The target is a protein from Gigasporaceae, a family of arbuscular mycorrhizal fungi, and is annotated as containing a domain of the Ser-Thr-rich glycosyl-phosphatidyl-inositol-anchored membrane family. The sequence used may be only one domain of the protein.

Target sequence: MKYLNFIIIILASINHILADECNGWRITSPIAEGLVWTAGQYYDVSWEPGNSQVETVDIVDLYTDNNELTATQWNGPISVKTLTTGNFQLQVSSTGIYYLNVTATTSSGGKCSLNSVSFTIITESPGPSSSDTSMSPAPTSSSVPTSSPTPEDP

The binder is a nanobody (VHH) of 122 residues. Both chains are numbered sequentially, without an antibody numbering scheme.

Starting design: QVQLQESGGGLVQAGGSLRLSCAVSGSGVIIKEIDWYRQAPGKQRELVASLYHSGSTRYADSVKGRFTITRDNAKNTVYLQMNSLKPEDTAVYYCHAFGVSRVLRGVTEDYWGQGTQVTVSS

The predicted pose of the binder on its target:
């Protein structure tokens, strides 16, 4: 099992490693430890292209901490030089720990992928005229400031 | 493991049409996208079309408006409809899958079909 997986990983990754075209592209937001996002609020994903050959950023997908794909949160393409997806509305139905997977295309047509840190997403209570005991803060901008402000907050 | 089987290549006159098929099977990998690449003799392989898991599509400028990538989820098959074919479309066409491992987080995987020849006579 392990040796077979190792062989498969080597073969599957050989083209990626040899091209080295993804090296240097990195996520710059979200990166905070202890980050909490709230479903239904607006967030962005940001990156630096570095010395990579990445040309467009194409898809942001949300995964559970058990590596299960839940849903696409944002569709591009957008130029890598824009440094951000811009804001998208987070669509998640269950509170839990998640990470983002970001997929890009290089100038040669190759594919790259990055994962964010894991972070918590909480869902707003569906009955919120909220119970009388709650001291929930009103949802505001995310607990981690994005690299650019968004005027589109509802 | 993911397996890709292409079909539908052949000889066609300029101005004609052809539909390539890529049957996708296997497990253990989350497929992020299915792509078509092509390689003409003496040239580098180039990306032709992409179909993302989300349903979004992308096309190379050289084929935009002439080629269409679609999926039949019931048959687990991706198609490349090629219309208004030109001699410069002559190439071996490869189906490609880009995915992430369900087991090893952060590991990407690339799978390639064997290729199918498309020849467009002038």
């Amino acid at each position: 099992m392990k040796y077979l997986n190792f062989i498969i990983i080597i073969l599957a990754s050989i083209n990626h490693i040899l091209a080295d075209e993804c090296n240097g592209w990195r996520i710059t937001s979200p990166i905070a430890e202890g980050l909490v996002w709230t479903a239904g609020q607006y967030y962005d994903v940001s990156w630096e292209p570095g010395n990579s050959q990445v040309e467009t950023v194409d898809i942001v997908d949300l995964y559970t901490d058990n590596n299960e794909l839940t849903a696409t949160q944002w569709n591009g393409p957008i130029s890598v030089k824009t440094l951000t997806t811009g804001n998208f509305q987070l669509q998640v139905s269950s509170t839990g720990i998640y990470y983002l997977n970001v997929t890009a295309t290089t100038s040669s047509g190759g594919k790259c992928s990055l994962n964010s840190v894991s972070f918590t997403i909480i869902t707003e209570s569906p009955g919120p005229s909220s119970s009388d005991t709650s001291m929930s803060p009103a949802p505001t901008s995310s607990s981690v400031p994005t690299s650019s402000p968004t005027p589109e907050d509802p | 493991q993911v397996q890709l089987q292409e079909s539908g290549g052949g000889l066609v006159q300029a101005g004609g049409s052809l539909r390539l098929s890529c049957a996708v099977s296997g497990s253990g990998v989350i497929i992020k996208e299915i792509d078509w690449y092509r390689q003409a003799p003496g040239k580098q392989r180039e990306l032709v079309a992409s179909l993302y898991h989300s349903g979004s599509t992308r096309y190379a400028d050289s084929v935009k408006g002439r080629f269409t990538i679609t999926r039949d989820n019931a048959k687990n098959t991706v198609y490349l409809q090629m219309n208004s074919l030109k001699p410069e479309d002559t190439a071996v066409y490869y189906c490609h899958a880009f995915g992430v491992s369900r087991v090893l987080r952060g590991v990407t995987e690339d799978y390639w079909g064997q290729g199918t020849q498309v020849t467009v006579s002038s």

The site consists mostly of strands, flanked by loops. It is largely polar, with the acidic D58, D61 and D65 and the basic K111 set among threonines and asparagines, while I59, Y63, L69 and Y99 offer nonpolar surface. The nanobody meets it with all three CDRs and two framework residues. Each round modifies the best design so far, called the incumbent. All structures and effects described here are model predictions, and none has been checked by experiment.

## Round 1: T108N

For the T108N variant, we would expect weaker binding than the starting design's. In CDR3, the threonine only grazes target S113, whereas asparagine hydrogen-bonds to both its side chain and its backbone. Elsewhere, however, binder K32 loses its salt bridge to target D61, binder V100 leaves target Y63, and binder R105 loses its hydrogen bond to target N67. These losses probably outweigh the local gain.

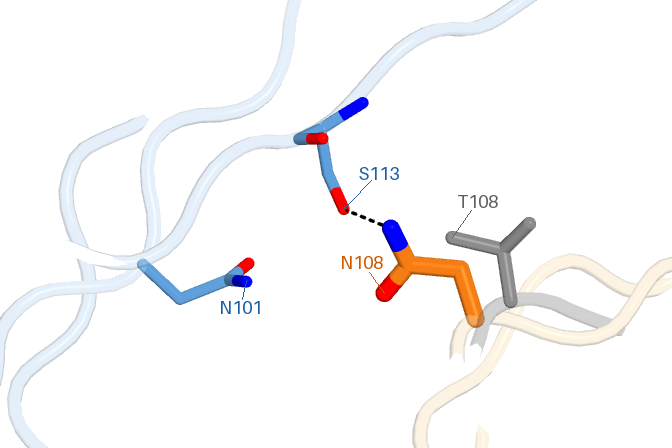
T108N beside target N101 and S113, with the old side chain in gray, the new one in orange and target residues in blue. These views use one predicted model apiece and draw its polar contacts as dashes; some don't hold up in repeat predictions, and the text doesn't count them.

## Round 2: G106D

When the binder is modified by G106D, its predicted affinity holds steady. This CDR3 glycine has little contact with target N115. Aspartate forms a hydrogen bond to it, as does the backbone of binder R105. The new bonds may merely replace ones to water, and the starting design remains the incumbent.

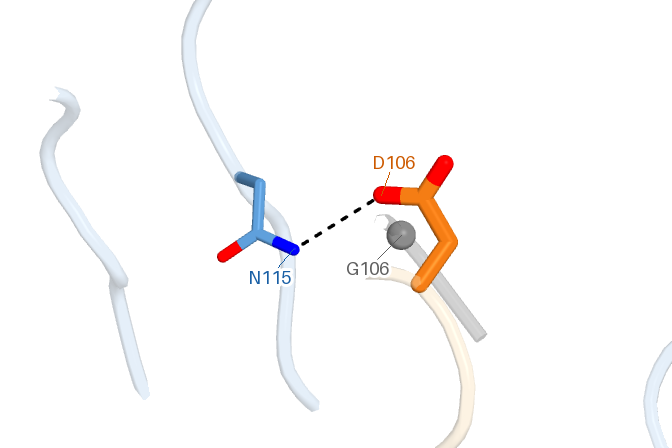
G106D with target N115.

## Round 3: F98Q/R105M

In silico, F98Q/R105M should lower affinity. Both positions lie in CDR3. The phenylalanine rests on target T103, K111, C112 and S113, a patch that glutamine scarcely reaches. The arginine pairs with target D65, hydrogen-bonds to N67 and S118 and lies against Y99, while methionine only rests on N67. The bridge from binder K32 to target D61 also disappears. Either change could explain the decline, and neither is kept.

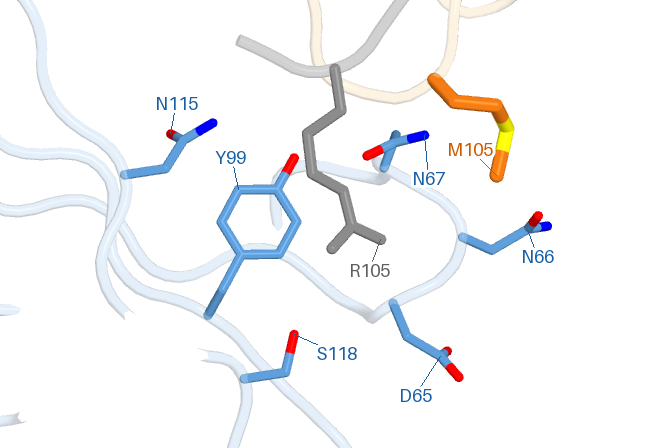
R105M with target D65, N67, Y99 and S118.

## Round 4: Y52I

In the Y52I variant, the modelled interaction is greatly weakened. The CDR2 tyrosine hydrogen-bonds to target D58 and packs against D58 and I59. Isoleucine is shorter and has no hydroxyl, so it plausibly cannot fill this dual role. The variant yields no reliable binding pose, which leaves its contacts unknown.

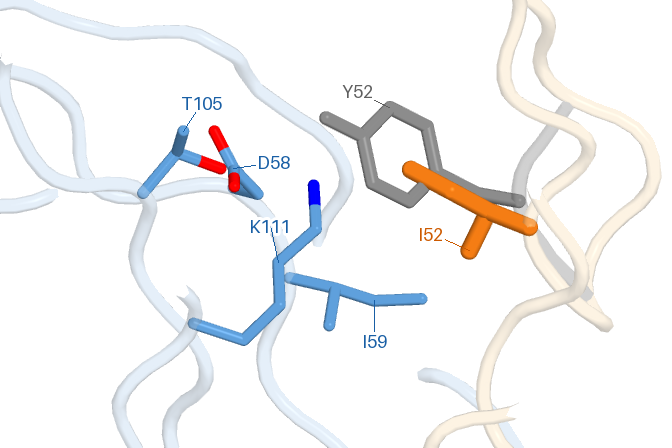
Y52I with target D58, I59, T105 and K111.

## Round 5: S56N

With S56N, we would expect stronger binding than the incumbent's. The CDR2 serine hydrogen-bonds to target N75. Asparagine instead lies against N75 and reaches the backbone of target G76 with a hydrogen bond, suggesting that a somewhat larger residue fits this spot better. The variant becomes the incumbent.

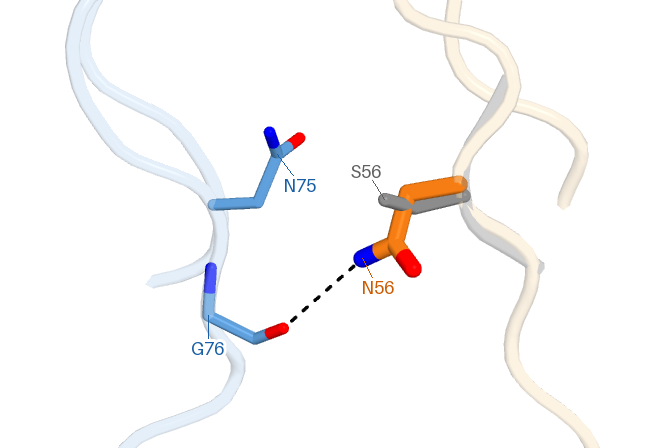
S56N with target N75 and G76.

## Round 6: G99A/V100E

The paired change G99A/V100E raises predicted affinity. Neither glycine nor alanine at binder position 99 makes a lasting target contact, though alanine may stiffen CDR3. At position 100, valine's packing on target Y63 gives way to a hydrogen bond from glutamate to target N101. Binder K32 also gains a bond to target T103. The two contributions cannot be separated here, and both changes are carried forward.

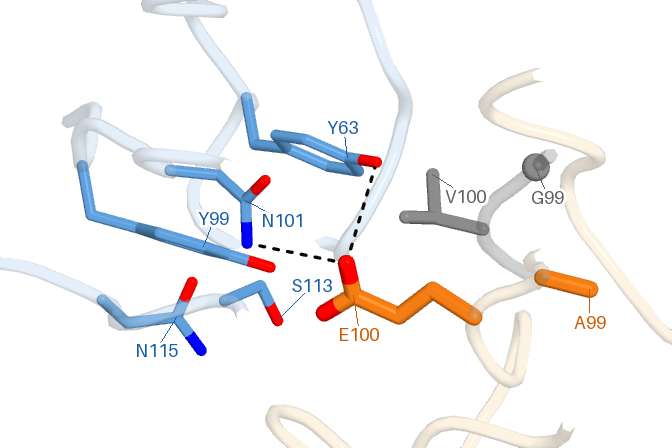
G99A/V100E with target Y63, N101 and S113.

## Round 7: E33S

In silico, E33S should increase affinity. The CDR1 glutamate forms a salt bridge with target K111, which serine hardly touches. Binder L47 also loses contact with this lysine, but binder Y52 gains a hydrogen bond to it. Since binder D35 already pairs with K111, a second carboxylate may be redundant or may crowd the site. E33S joins the incumbent.

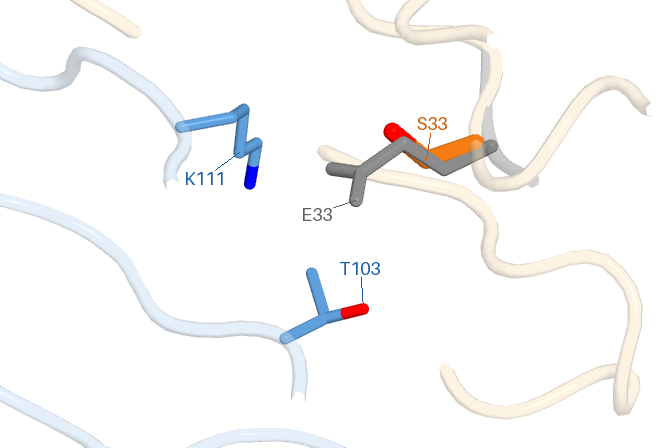
E33S with target T103 and K111.

## Round 8: N56P

In the N56P variant, the modelled interaction is preserved. Proline gives up the hydrogen bond to target G76 but packs against target I59, T72 and N75. Other contacts rearrange, with binder K32 losing its salt bridge to target D61 and binder S54 bonding to D61 instead. Packing on N75, which proline and asparagine share, may matter more than a particular hydrogen bond. The incumbent keeps asparagine.

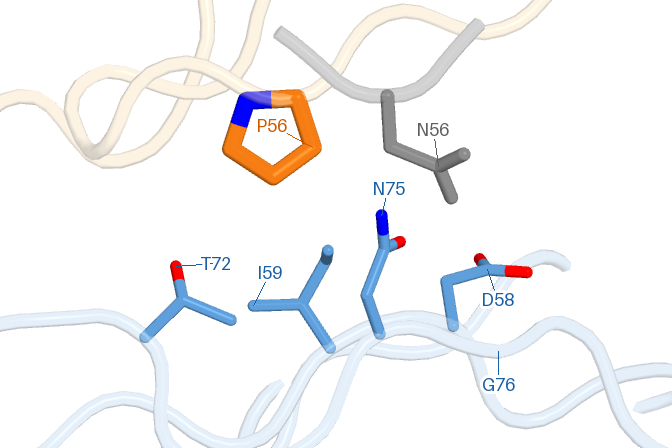
N56P with target I59, T72, N75 and G76.

## Round 9: R58L

For R58L, we would expect binding on par with the incumbent's. This CDR2 arginine, initially beside target G76 and P77, now hydrogen-bonds to target T56 and T105 and forms a salt bridge with target D58. Leucine replaces these bonds with packing on D58 and P77, while binder Y52 gains contact with target T103. The exchange appears even, and arginine stays.

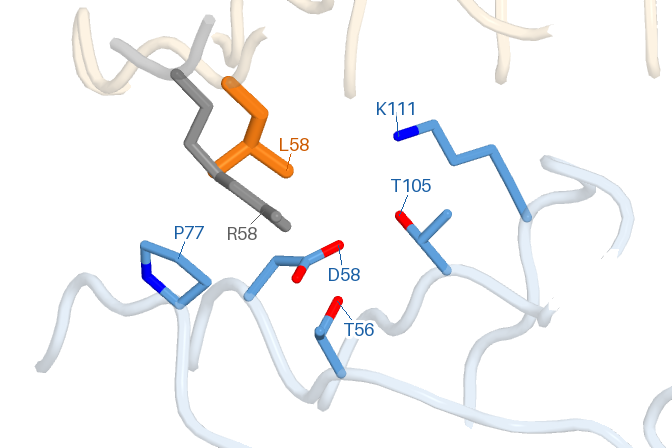
R58L with target T56, D58, P77 and T105.

## Round 10: S54T

Introducing S54T leaves predicted affinity about the same. In CDR2, threonine keeps serine's packing on target T72 but not its hydrogen bond to target N75. Binder N56 gains a bond to N75, which may compensate. The adjacent binder H53 loses contacts with target D61, L69 and T72 at no evident cost. The change is not adopted.

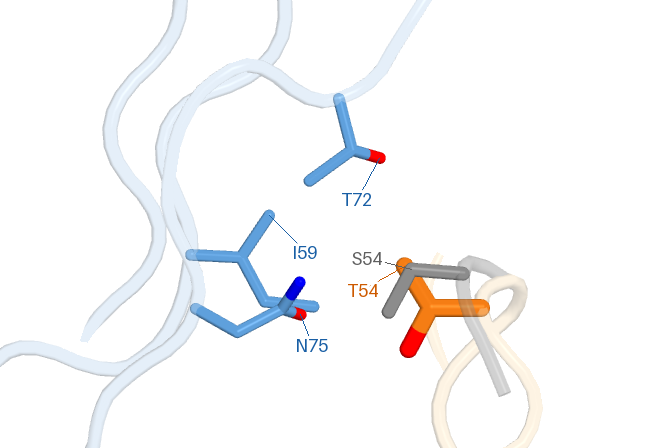
S54T with target I59, T72 and N75.

## Round 11: R58K

In silico, R58K should not appreciably alter affinity. Lysine reproduces the arginine's hydrogen bonds to target T56 and T105 and its salt bridge to target D58, as befits another long, positively charged side chain. The incumbent stands.

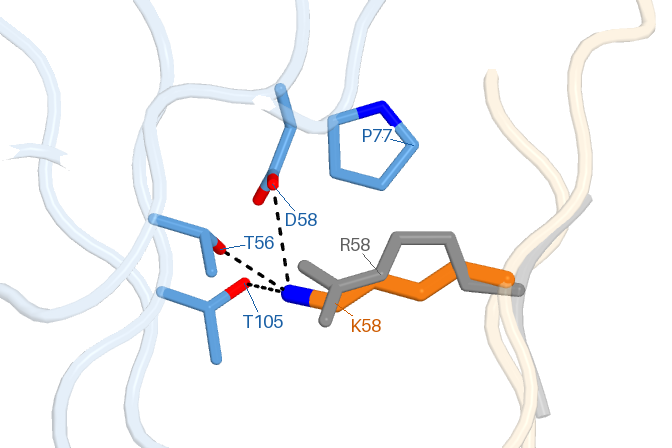
R58K with target T56, D58 and T105.

## Round 12: R58N

In the R58N variant, the computed interaction is maintained. Asparagine makes none of the arginine's bonds and only brushes target P77. Those bonds therefore seem to add little net strength, perhaps because water satisfies the same groups equally well. Arginine is again retained.

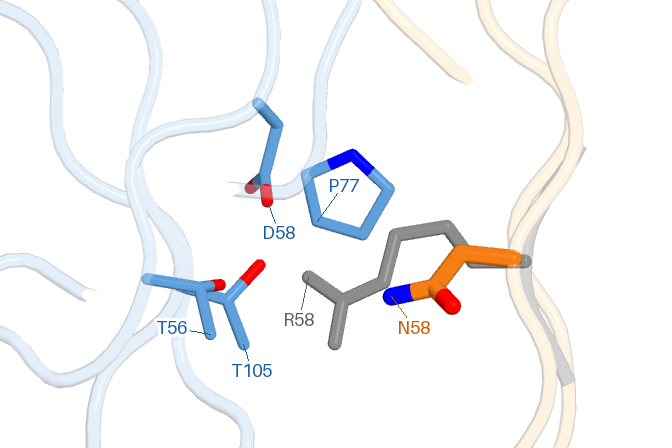
R58N with target T56, D58, P77 and T105.

## Round 13: R58K/V103S

For R58K/V103S, we would expect binding comparable to the incumbent's. Lysine again preserves the arginine's contacts. At binder position 103 in CDR3, valine and serine alike only skim target N67. As R58K is neutral alone, this peripheral position appears indifferent to the switch. Neither change is kept.

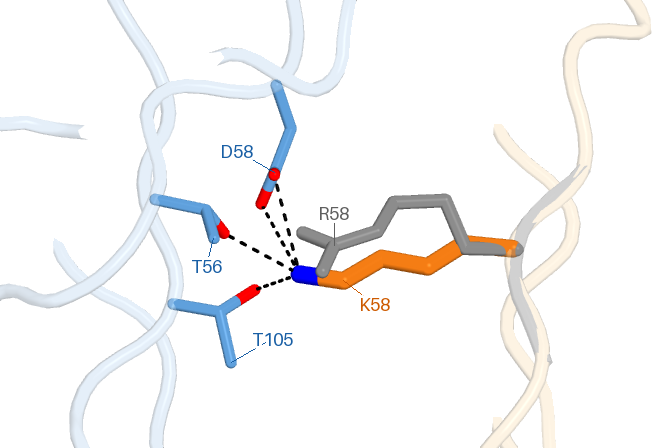
R58K with target T56, D58 and T105, the old binder being laid onto the new pose.

## Round 14: F98L

When the binder carries F98L, its predicted affinity falls. Leucine retains packing on target K111 but loses T103, C112 and S113. A new contact between binder T108 and target S113 does not make up the difference. Hydrophobicity alone thus seems insufficient, and the broad face of the ring probably suits this stretch of strands better. Phenylalanine stays.

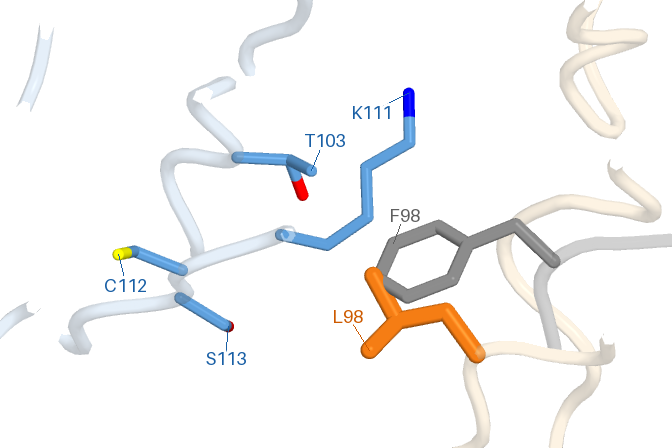
F98L with target T103, K111, C112 and S113.

## Round 15: R58K/E100L

In silico, R58K/E100L should leave affinity much as it is. Lysine behaves as before. The glutamate, which by now hydrogen-bonds to both target N101 and S113, gives way to a leucine resting on target Y63, and binder H53 gains contact with target I59. Position 100 apparently accepts polar or nonpolar contacts, which cautions against crediting round 6 to glutamate's hydrogen bonds alone. The incumbent is unchanged.

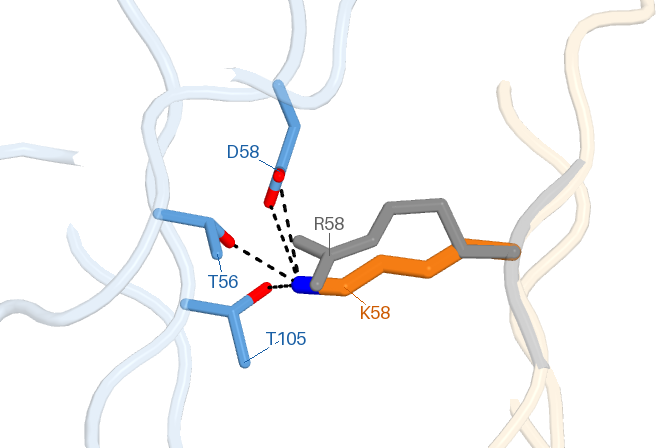
R58K with target T56, D58 and T105, shown with the old binder superposed on the new pose.

## Round 16: Y52H

In the Y52H variant, the modelled interaction is weakened. Histidine still packs against target I59, but loses the tyrosine's packing on target D58 and its hydrogen bonds to D58 and K111. Taken with the larger loss for isoleucine, this suggests that a ring helps, but that tyrosine's reach and hydroxyl matter too. Tyrosine is retained.

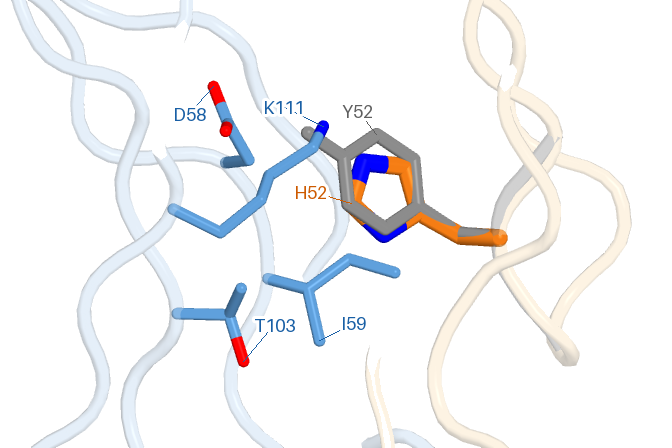
Y52H with target D58, I59, T103 and K111, the old binder being laid onto the new pose.

## Round 17: H53Y/E100F

For H53Y/E100F, we would expect far weaker binding than the incumbent's. The CDR2 histidine hydrogen-bonds to target D61 and T72 and packs against D61 and L69, whereas tyrosine keeps only L69. At position 100, phenylalanine trades glutamate's hydrogen bonds for packing on target Y63, Y99 and N115. Binder N56 and R105 also lose their bonds to target G76 and N67, respectively. The bulkier rings may displace the loops, but neither change is tested alone, and both are discarded.

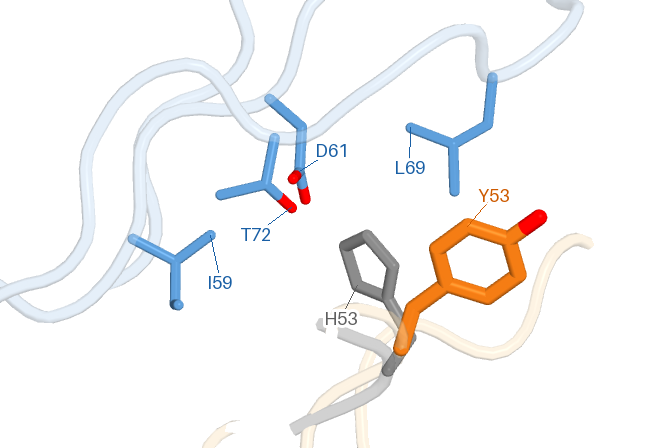
H53Y with target I59, D61, L69 and T72.

## The resulting design

The best design overall is the incumbent from round 7, which carries E33S/S56N/G99A/V100E. It is predicted to bind far more strongly than the starting design, and its interface is modelled with confidence.

Final design: QVQLQESGGGLVQAGGSLRLSCAVSGSGVIIKSIDWYRQAPGKQRELVASLYHSGNTRYADSVKGRFTITRDNAKNTVYLQMNSLKPEDTAVYYCHAFAESRVLRGVTEDYWGQGTQVTVSS

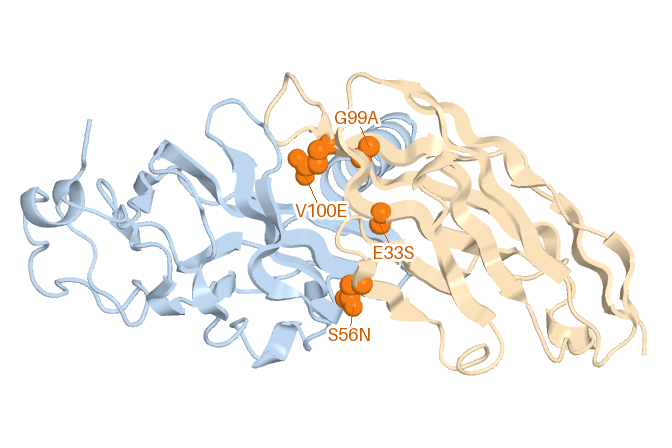
The whole final complex, with the target in pale blue, the binder in pale orange and the side chains that differ from the start as orange spheres.

The predictions favor two aromatic anchors on the binder: a tyrosine at 52 that packs on target D58 and I59 while bonding to D58 and K111, and a phenylalanine at 98 that covers target T103 and K111 to S113. Around target K111, they favor a small serine at binder position 33, with binder D35 supplying the salt bridge. Position 56 does well with asparagine or proline against target N75. Alanine at 99 is favored together with glutamate at 100, where leucine also appears to serve.

Binder K32 and H53 engage target D61, and binder R105 engages the target's D65 loop. Keeping them is prudent, although none is changed in isolation. Binder position 58 tolerates basic, neutral polar and aliphatic residues, and positions 54, 103 and 106 accept the changes tried. The predictions argue against smaller replacements for either anchor, against bulky aromatics at 53 and 100 together, and against gaining a local hydrogen bond, as T108N does, at the expense of contacts elsewhere.